The target was a bacterial universal stress protein.

Target sequence: MYNTILVPLDGSKRAEVILSHAIELAKKFAAKVILLEAVEQKLVYTGDLEVSAVIKKDEELASQLNTAESYLKSIKEKLEQQGVQTITRVMQGPPVEAIITIAKDENADLIALASHGRTGLARVFYGSVAAGVLQQADRPLLIIRAGNL

Starting minibinder sequence: DFAFAVEFTYRNKDTGEEFFGEVFPKAPKDPEEEKRIVEDFLKNLMSDEYDNELLGELKIREVEQ

A model of the two together, with the target as the first chain:
Amino acid sequence: MYNTILVPLDGSKRAEVILSHAIELAKKFAAKVILLEAVEQKLVYTGDLEVSAVIKKDEELASQLNTAESYLKSIKEKLEQQGVQTITRVMQGPPVEAIITIAKDENADLIALASHGRTGLARVFYGSVAAGVLQQADRPLLIIRAGNL
Amino acid sequence: DFAFAVEFTYRNKDTGEEFFGEVFPKAPKDPEEEKRIVEDFLKNLMSDEYDNELLGELKIREVEQ
């Protein structure tokens, strides 16, 4: 059923719930897992006197990219110790665009992600990434939400 | 793009934390058949190995466009 599962991560404990499910799916279907982290640079004031701030922000982005790569590599090693073929991708840019792009590039059969959200008698509320993926994805989704007590 | 979601709730037995999950199938014709497919899928995810248990039955929700 599933051959390639895309798992977007952001370093949160919420994303770790998805990892356990992705592992079981990958074992059940002999699928490979694509771990993806998008690193988005926050808006910074960039007036003329802020040239050094722009340079400093670029150094911070490079550090964030390196941190994301190390994080995903550590998870990849853990998954491979369990027999799960794993690929890591780190992308600079908006998370929803990164998810849709990598899903197409890697031919993912499923996107599995965690989201902040509320449940209740009213409408379901999704975090911005999950909502954006719901609007744009052309393939099956698994969404897990934690923290609804 | 999505016609419906299959909703499920589960609890981690070690922590007592509850989670809400949704599967959004691509272009399904029959929600009840897809519900059975998702049930089989979830039984493998909610094994005692990971100490998760499903709470109640799966539910089908139509997705507003």

All structures and effects on binding described here were computed, and none was measured in an experiment.

Trial 1 put F2L/K26V into the binder, and if tested, this variant should come out behind the starting design, which was the first baseline. Binder F2 had rested against target L134, A137, R139 and L141, and binder K26 against target D138 and P140. Both mutations shortened loop side chains that touched the target. The variant could not be placed reliably, however, so its contacts were unknown and neither mutation could be singled out. Both were dropped.

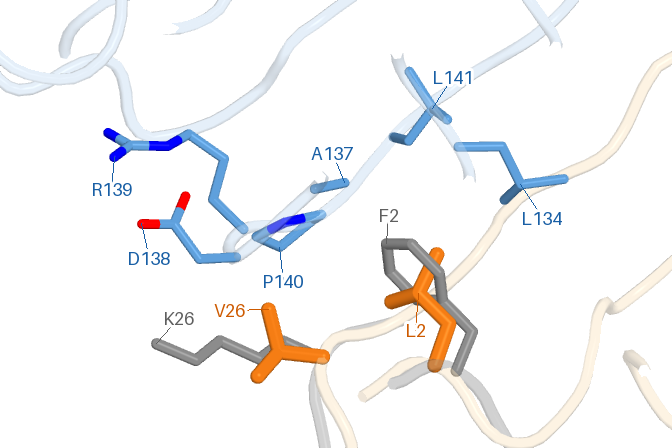
K26V and F2L near target L134 and A137 through L141, with old side chains in gray, new ones in orange and target residues in blue. In every panel, a dashed line is a polar contact in that particular model; the text counts only contacts that most of the models share.

In trial 2, K26P alone was predicted to lower affinity. The binder's lysine had reached both target D138 and P140, whereas proline touched only P140. Losing a long, positively charged side chain beside an aspartate may have been the cost, although no salt bridge had been modelled there. The baseline stayed as it was.

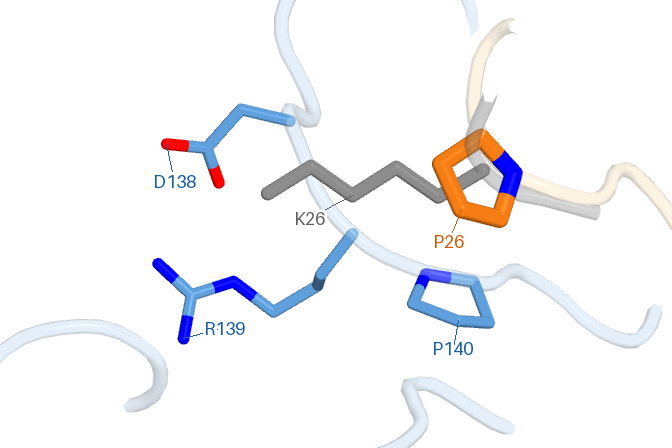
K26P beside target D138, R139 and P140.

My read on trial 3, G21S/F24A, was a large predicted loss in affinity. Both positions lay in the binder's second strand, which paired with a target strand. Binder G21 had only grazed target I143 and I144, while binder F24 had covered target L134, L141 and I143 and made a backbone hydrogen bond to L141. Alanine presumably gave up most of that hydrophobic contact, and serine may have added crowding, but no dependable pose emerged to show it. Neither was kept.

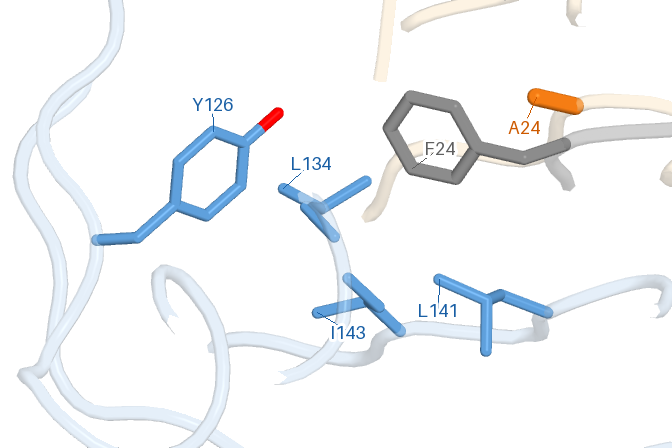
F24A, with the variant laid onto the earlier pose, near target Y126, L134, L141 and I143.

As far as binding went, E18M/E64D in trial 4 was predicted to be detrimental. Binder E18 had hardly reached target A146 and G147, whereas M18 formed a backbone hydrogen bond with G147 and touched target L149. Binder position 64 made no lasting contact with either side chain. The contacts did not explain the loss, and the pair was discarded despite its added interactions.

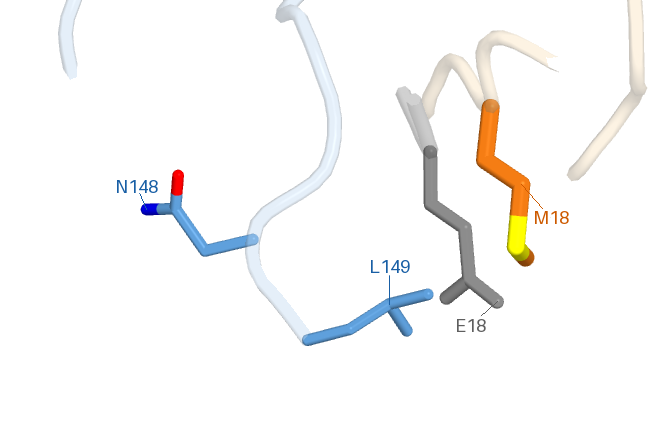
E18M beside target N148 and L149.

Trial 5 made F2L/E18D, a variant expected to finish far behind the baseline if tested. Its placement on the target was uncertain, as in the earlier trial containing F2L. That repetition suggested that leucine could not replace the binder's aromatic ring against target L134, A137, R139 and L141. Still, F2L had a partner both times, and shortening binder E18 could also have mattered. The starting design remained the baseline.

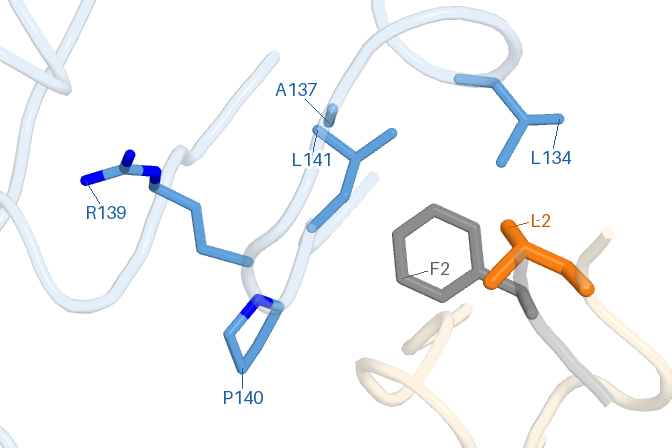
F2L near target L134, A137, R139 and L141.

The trial 6 variant, E18Q/Y50K, was predicted to preserve affinity. Binder Q18 gained a backbone hydrogen bond to target G147, while K50 lost the hydrogen bond and packing that the binder's tyrosine had made with target E24. A gain at one site may have offset a loss at the other, or both may have mattered little. The pair was not carried forward.

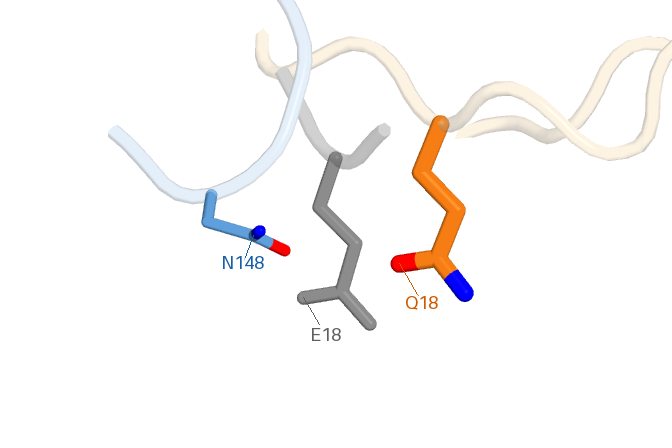
E18Q beside target N148.

I read the prediction for trial 7, G21L/L45V, as a probable loss in affinity. Binder L21 now lay against target L142 and I144, the same two residues with which binder F8 lost contact. This suggested that the leucine took up room that glycine had left for the ring. In the binder's helix, position 45 kept its contact with target E24 but exchanged target H21 for K28. Either change could have hurt, and both were dropped.

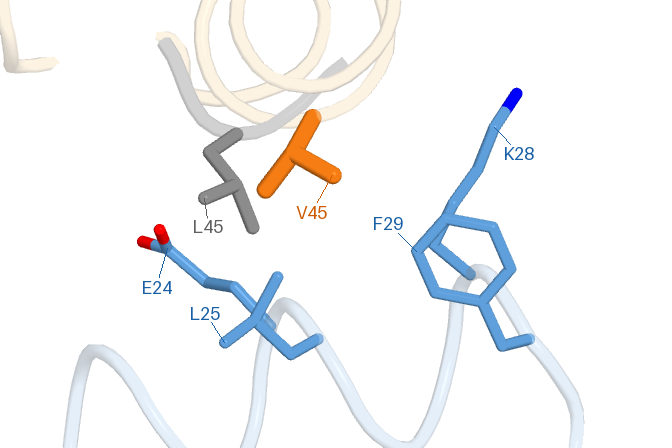
L45V, with the old binder laid onto the new pose, near target E24, L25, K28 and F29.

For modelled binding, K26P/F41Y in trial 8 was strongly beneficial. Binder F41 had sat against target Y2, L25 and F29. Tyrosine kept the L25 contact and both touched and hydrogen-bonded to target H21, whose ring offered a polar partner beside a hydrophobic surface. Binder P26 again touched only target P140. Elsewhere, binder D40 gained a salt bridge with target K28, binder N44 gained a hydrogen bond to target E24, and binder F8 traded target L142 for H21.

Because K26P alone had been unfavorable on the same baseline, the gain pointed to F41Y, perhaps through better seating of the binder's helix against the target's. Both mutations entered the new baseline.

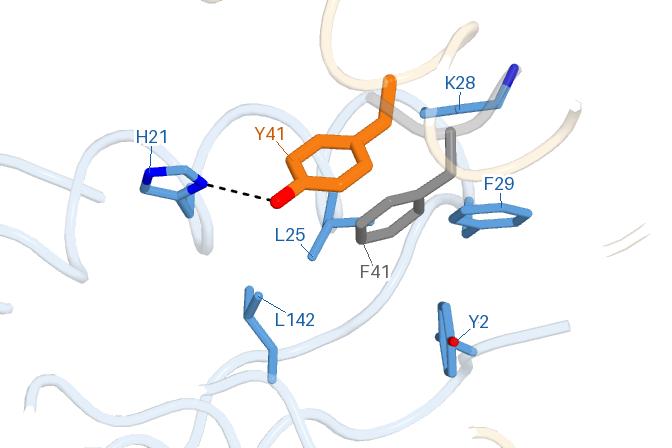
F41Y among target Y2, H21, L25, K28, F29 and L142.

Trial 9 introduced Y41F/Y50K, which, if tested, should fall far behind the new baseline. Without its hydroxyl, binder residue 41 lost target H21 and held only target L25. Binder K50 gave up the tyrosine's contacts with target S20 and E24. The pose shifted, and the polar links from binder D40 and N44 to the target helix disappeared. Since Y50K had been tolerated alongside E18Q, Y41F seemed the likelier cause, though it was not isolated. Both tyrosines stayed.

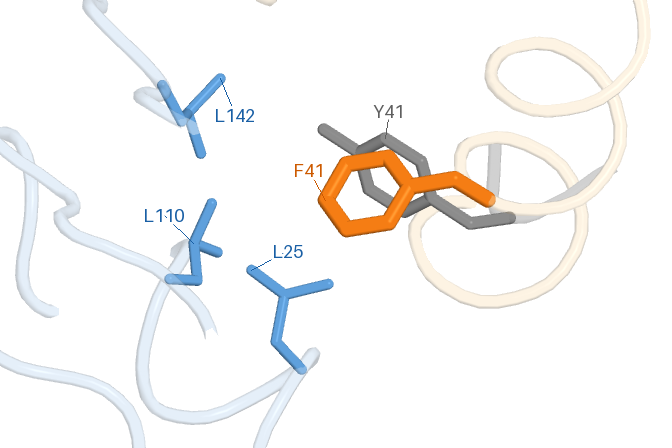
Y41F, with the old binder laid onto the new pose, near target L25, L110 and L142.

In trial 10, E18I/K29Y was computed to enhance affinity. By this stage binder E18 already made a backbone hydrogen bond to target G147, and isoleucine preserved it. Neither lysine nor tyrosine at binder position 29 held a stable contact, but binder F20 gained one with target G147. Isoleucine favors strand conformations and may have steadied this end of the pairing, although the contacts gave little explanation. Both mutations joined the baseline.

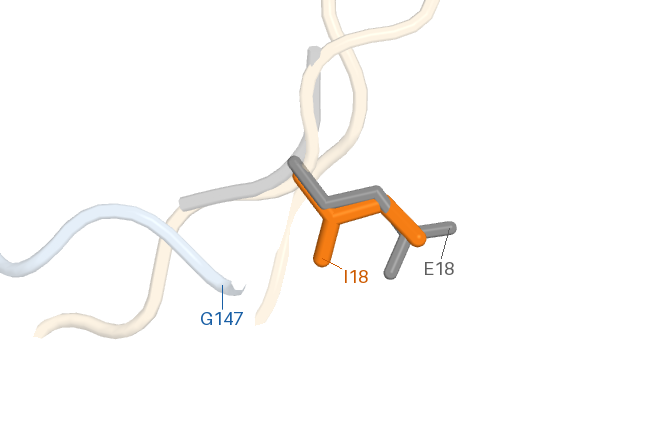
E18I beside target G147.

My read on F24E/D40N, trial 11, was a steep drop in predicted affinity. Glutamate at binder position 24 kept the backbone pairing with target L141 and found new hydrogen bonds, but lost the ring's packing against target L134, L141 and I143. Binder F2 also came away from target L134, R139 and L141, suggesting that the two rings worked as one hydrophobic unit. Neutral binder N40, meanwhile, lost the salt bridge to target K28. The baseline was unchanged.

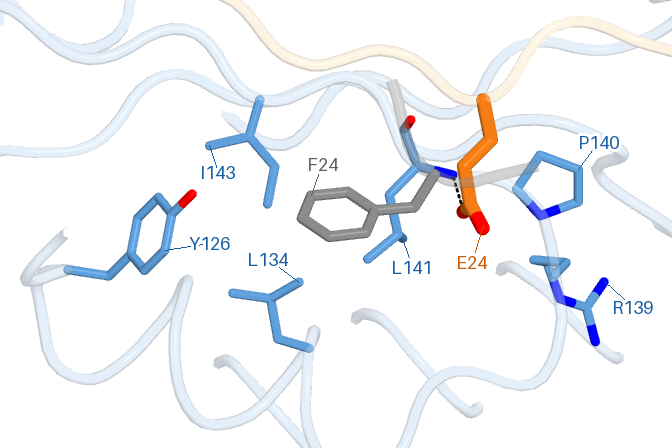
F24E near target L134, P140, L141 and I143.

Where binding was concerned, F24K/N44F in trial 12 was predicted to be highly detrimental. Binder K24 retained the backbone bond and touched target L134, but no longer covered target L141 or I143, and binder F2 lost the same three contacts again. Binder F44 lay against target E24 and L25 without asparagine's hydrogen bond to E24. Neither charge appeared to suit binder position 24, although each had come with a second mutation. This pair was also rejected.

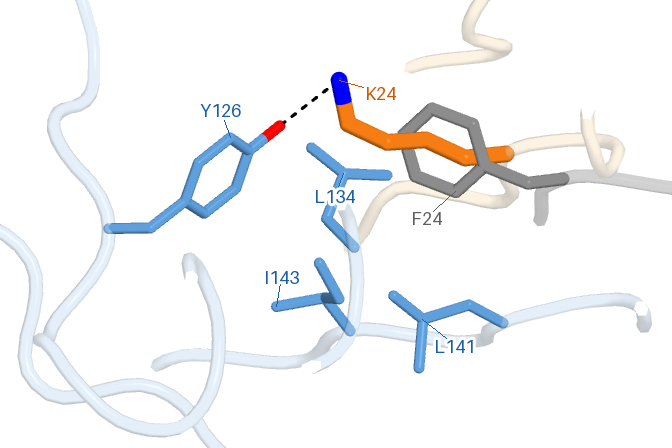
F24K near target Y126, L134, L141 and I143.

Trial 13 made F19Y/D40E, expected to come out level with the baseline in a test. Binder Y19 touched target V17, I144 and A146 just as phenylalanine had, with no new hydrogen bond to the target. Binder E40 stayed against target K28 but lost the salt bridge, which suggested that this bridge was not essential. Neither mutation was adopted.

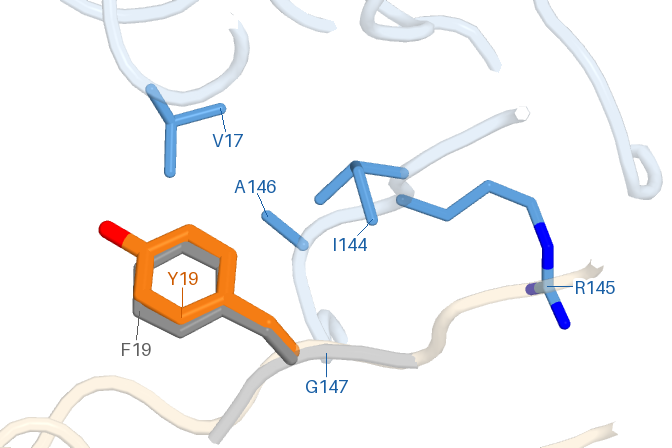
F19Y beside target V17, I144 and A146.

The trial 14 variant, F20V/E34F, was modelled as affinity-preserving. Binder V20 kept the backbone hydrogen bond and packing with target R145 while giving up target A146 and G147. Binder position 34 merely brushed the target, at M1 before and Y2 afterward. A smaller strand-favoring residue thus seemed sufficient at binder position 20 as long as the backbone pairing survived. The baseline was retained.

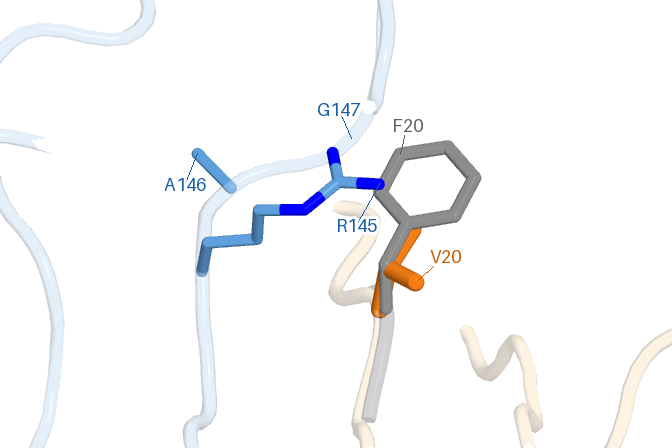
F20V beside target R145, A146 and G147.

I read trial 15, Y10F/E22D, as a large loss in computed affinity. Binder F10 still touched target H21, and also I144, but could no longer hydrogen-bond to the histidine. Binder D22 kept the hydrogen bond to target Y126, the salt bridge with R145 and the backbone bond with I143, yet lost glutamate's packing against Y126. Binder F2 and F8 lost contacts too. The missing hydroxyl, the shorter reach of aspartate, or both could have been responsible, and neither change was kept.

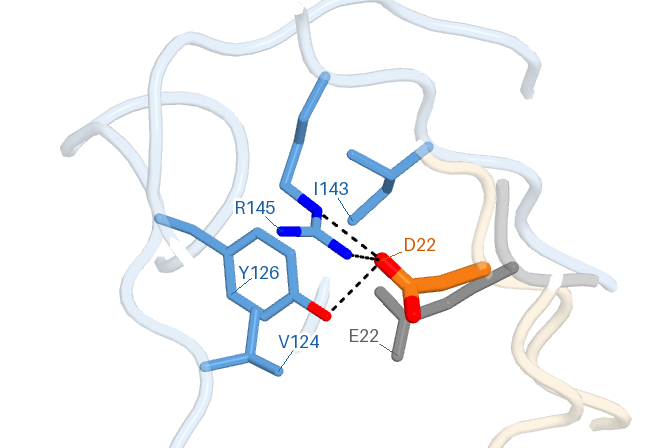
E22D among target V124, Y126, I143 and R145.

As for binding the target, P25L in trial 16 was predicted to be beneficial. Proline in the binder's second strand had scarcely met target P140, whereas leucine settled against it. Nearby, binder V23 gained target L142 and binder P26 gained target R139, although binder F2 exchanged target R139 for A137 and binder F24 lost its packing with target L141. Leucine's longer nonpolar side chain and less constrained backbone probably suited this end of the strand. This single mutation was carried into the baseline.

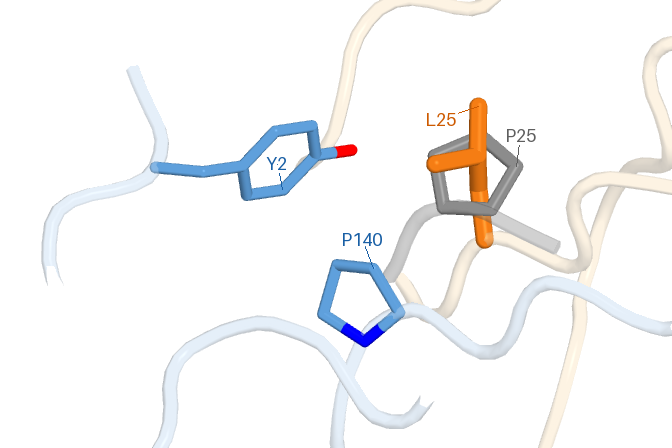
P25L beside target Y2 and P140.

Trial 17 introduced P26I/L45N, and if tested, it should trail the baseline by a wide margin. Binder P26 had lain along target D138, R139 and P140, and binder L45 along target S20, H21 and E24. Isoleucine may have reshaped the loop, and polar asparagine may have spoiled the packing between helices. With no trustworthy pose for the variant, both ideas remained conjecture, and the pair was dropped.

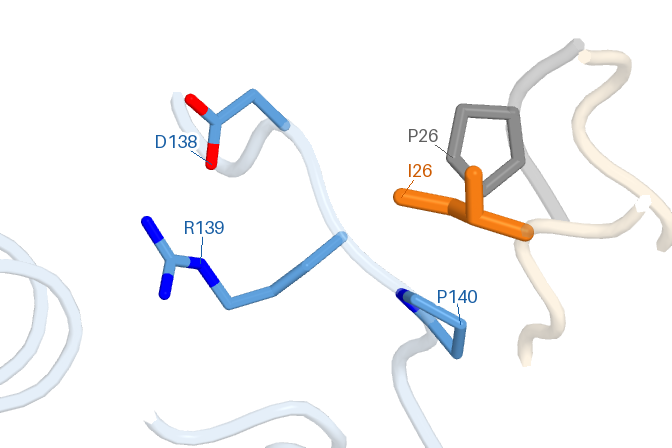
P26I, with the variant laid onto the earlier pose, near target D138, R139 and P140.

In trial 18, Y29E was predicted to leave affinity about the same. Binder Y29 had by now come to rest against target P140, and glutamate lost that contact at no evident cost. This hinted that E18I had mattered more than K29Y in trial 10, though the baseline had changed in between. Tyrosine stayed.

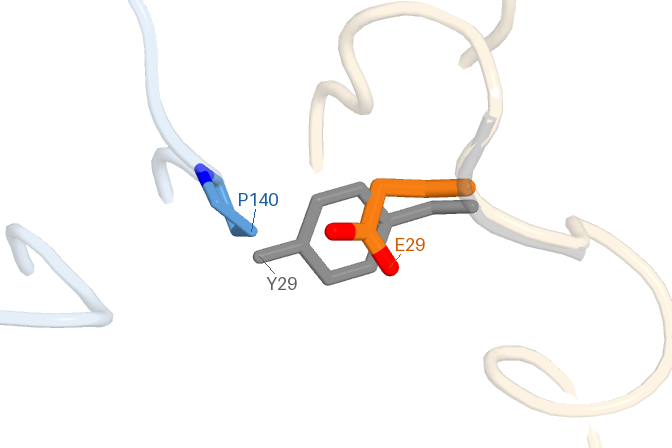
Y29E beside target P140.

My read on the prediction for trial 19, F19I/V23L, was probably no real difference. Binder I19 kept target A146 but lost V17 and I144, while binder L23 touched target L142 as valine had. New contacts from binder E17 to target A146 and from binder F20 to target L149 may have compensated. Both positions appeared to tolerate another hydrophobic side chain, and the baseline stood.

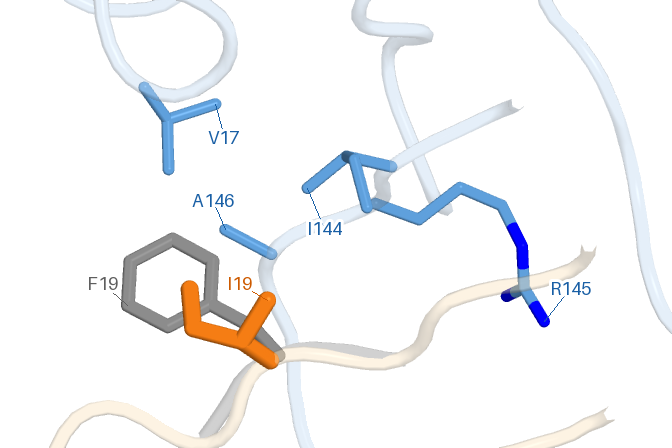
F19I near target V17, I144, R145 and A146.

The best design overall was the one from trial 16. It carried E18I/P25L/K26P/K29Y/F41Y and was predicted to bind far better than the start.

Final sequence: DFAFAVEFTYRNKDTGEIFFGEVFLPAPYDPEEEKRIVEDYLKNLMSDEYDNELLGELKIREVEQ

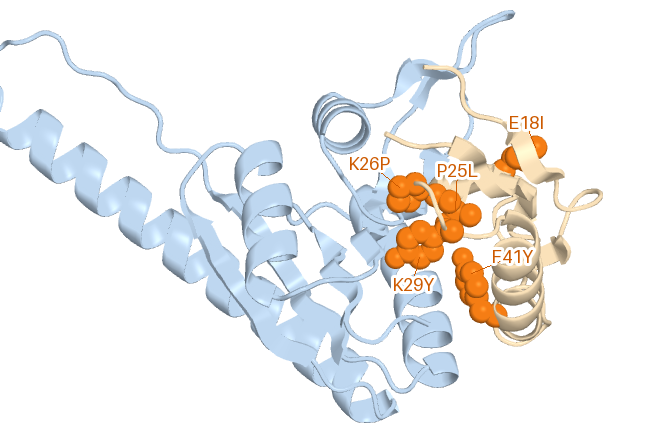
The whole final complex, with the target in pale blue, the binder in pale orange and the side chains that differ from the start as orange spheres.

The predictions favored a binder that paired a strand with the target's L141 to G147 stretch, using backbone hydrogen bonds from binder positions 18, 20, 22 and 24. Phenylalanines at binder positions 2 and 24 covered the hydrophobic patch formed by target L134, L141 and I143, and binder E22 reached target Y126 and R145. Leucine was preferred to proline at binder position 25, against target P140, while glycine at binder position 21 appeared to leave room for binder F8.

Against the target helix, the predictions favored tyrosines at binder positions 41 and 10, both hydrogen-bonded to target H21, with the clearer evidence for Y41. Binder L45 supplied nonpolar packing, and binder N44 and Y50 supplied hydrogen bonds to target E24. Binder positions 19, 20, 23, 29 and 34 tolerated the replacements tried, and position 40 accepted glutamate.

The binder changes to avoid, inferred from paired mutations, were a small or charged residue at 24, leucine at 2, added bulk at 21, a shorter acid at 22, a smaller or polar residue at 45, and removal of either hydroxyl facing target H21.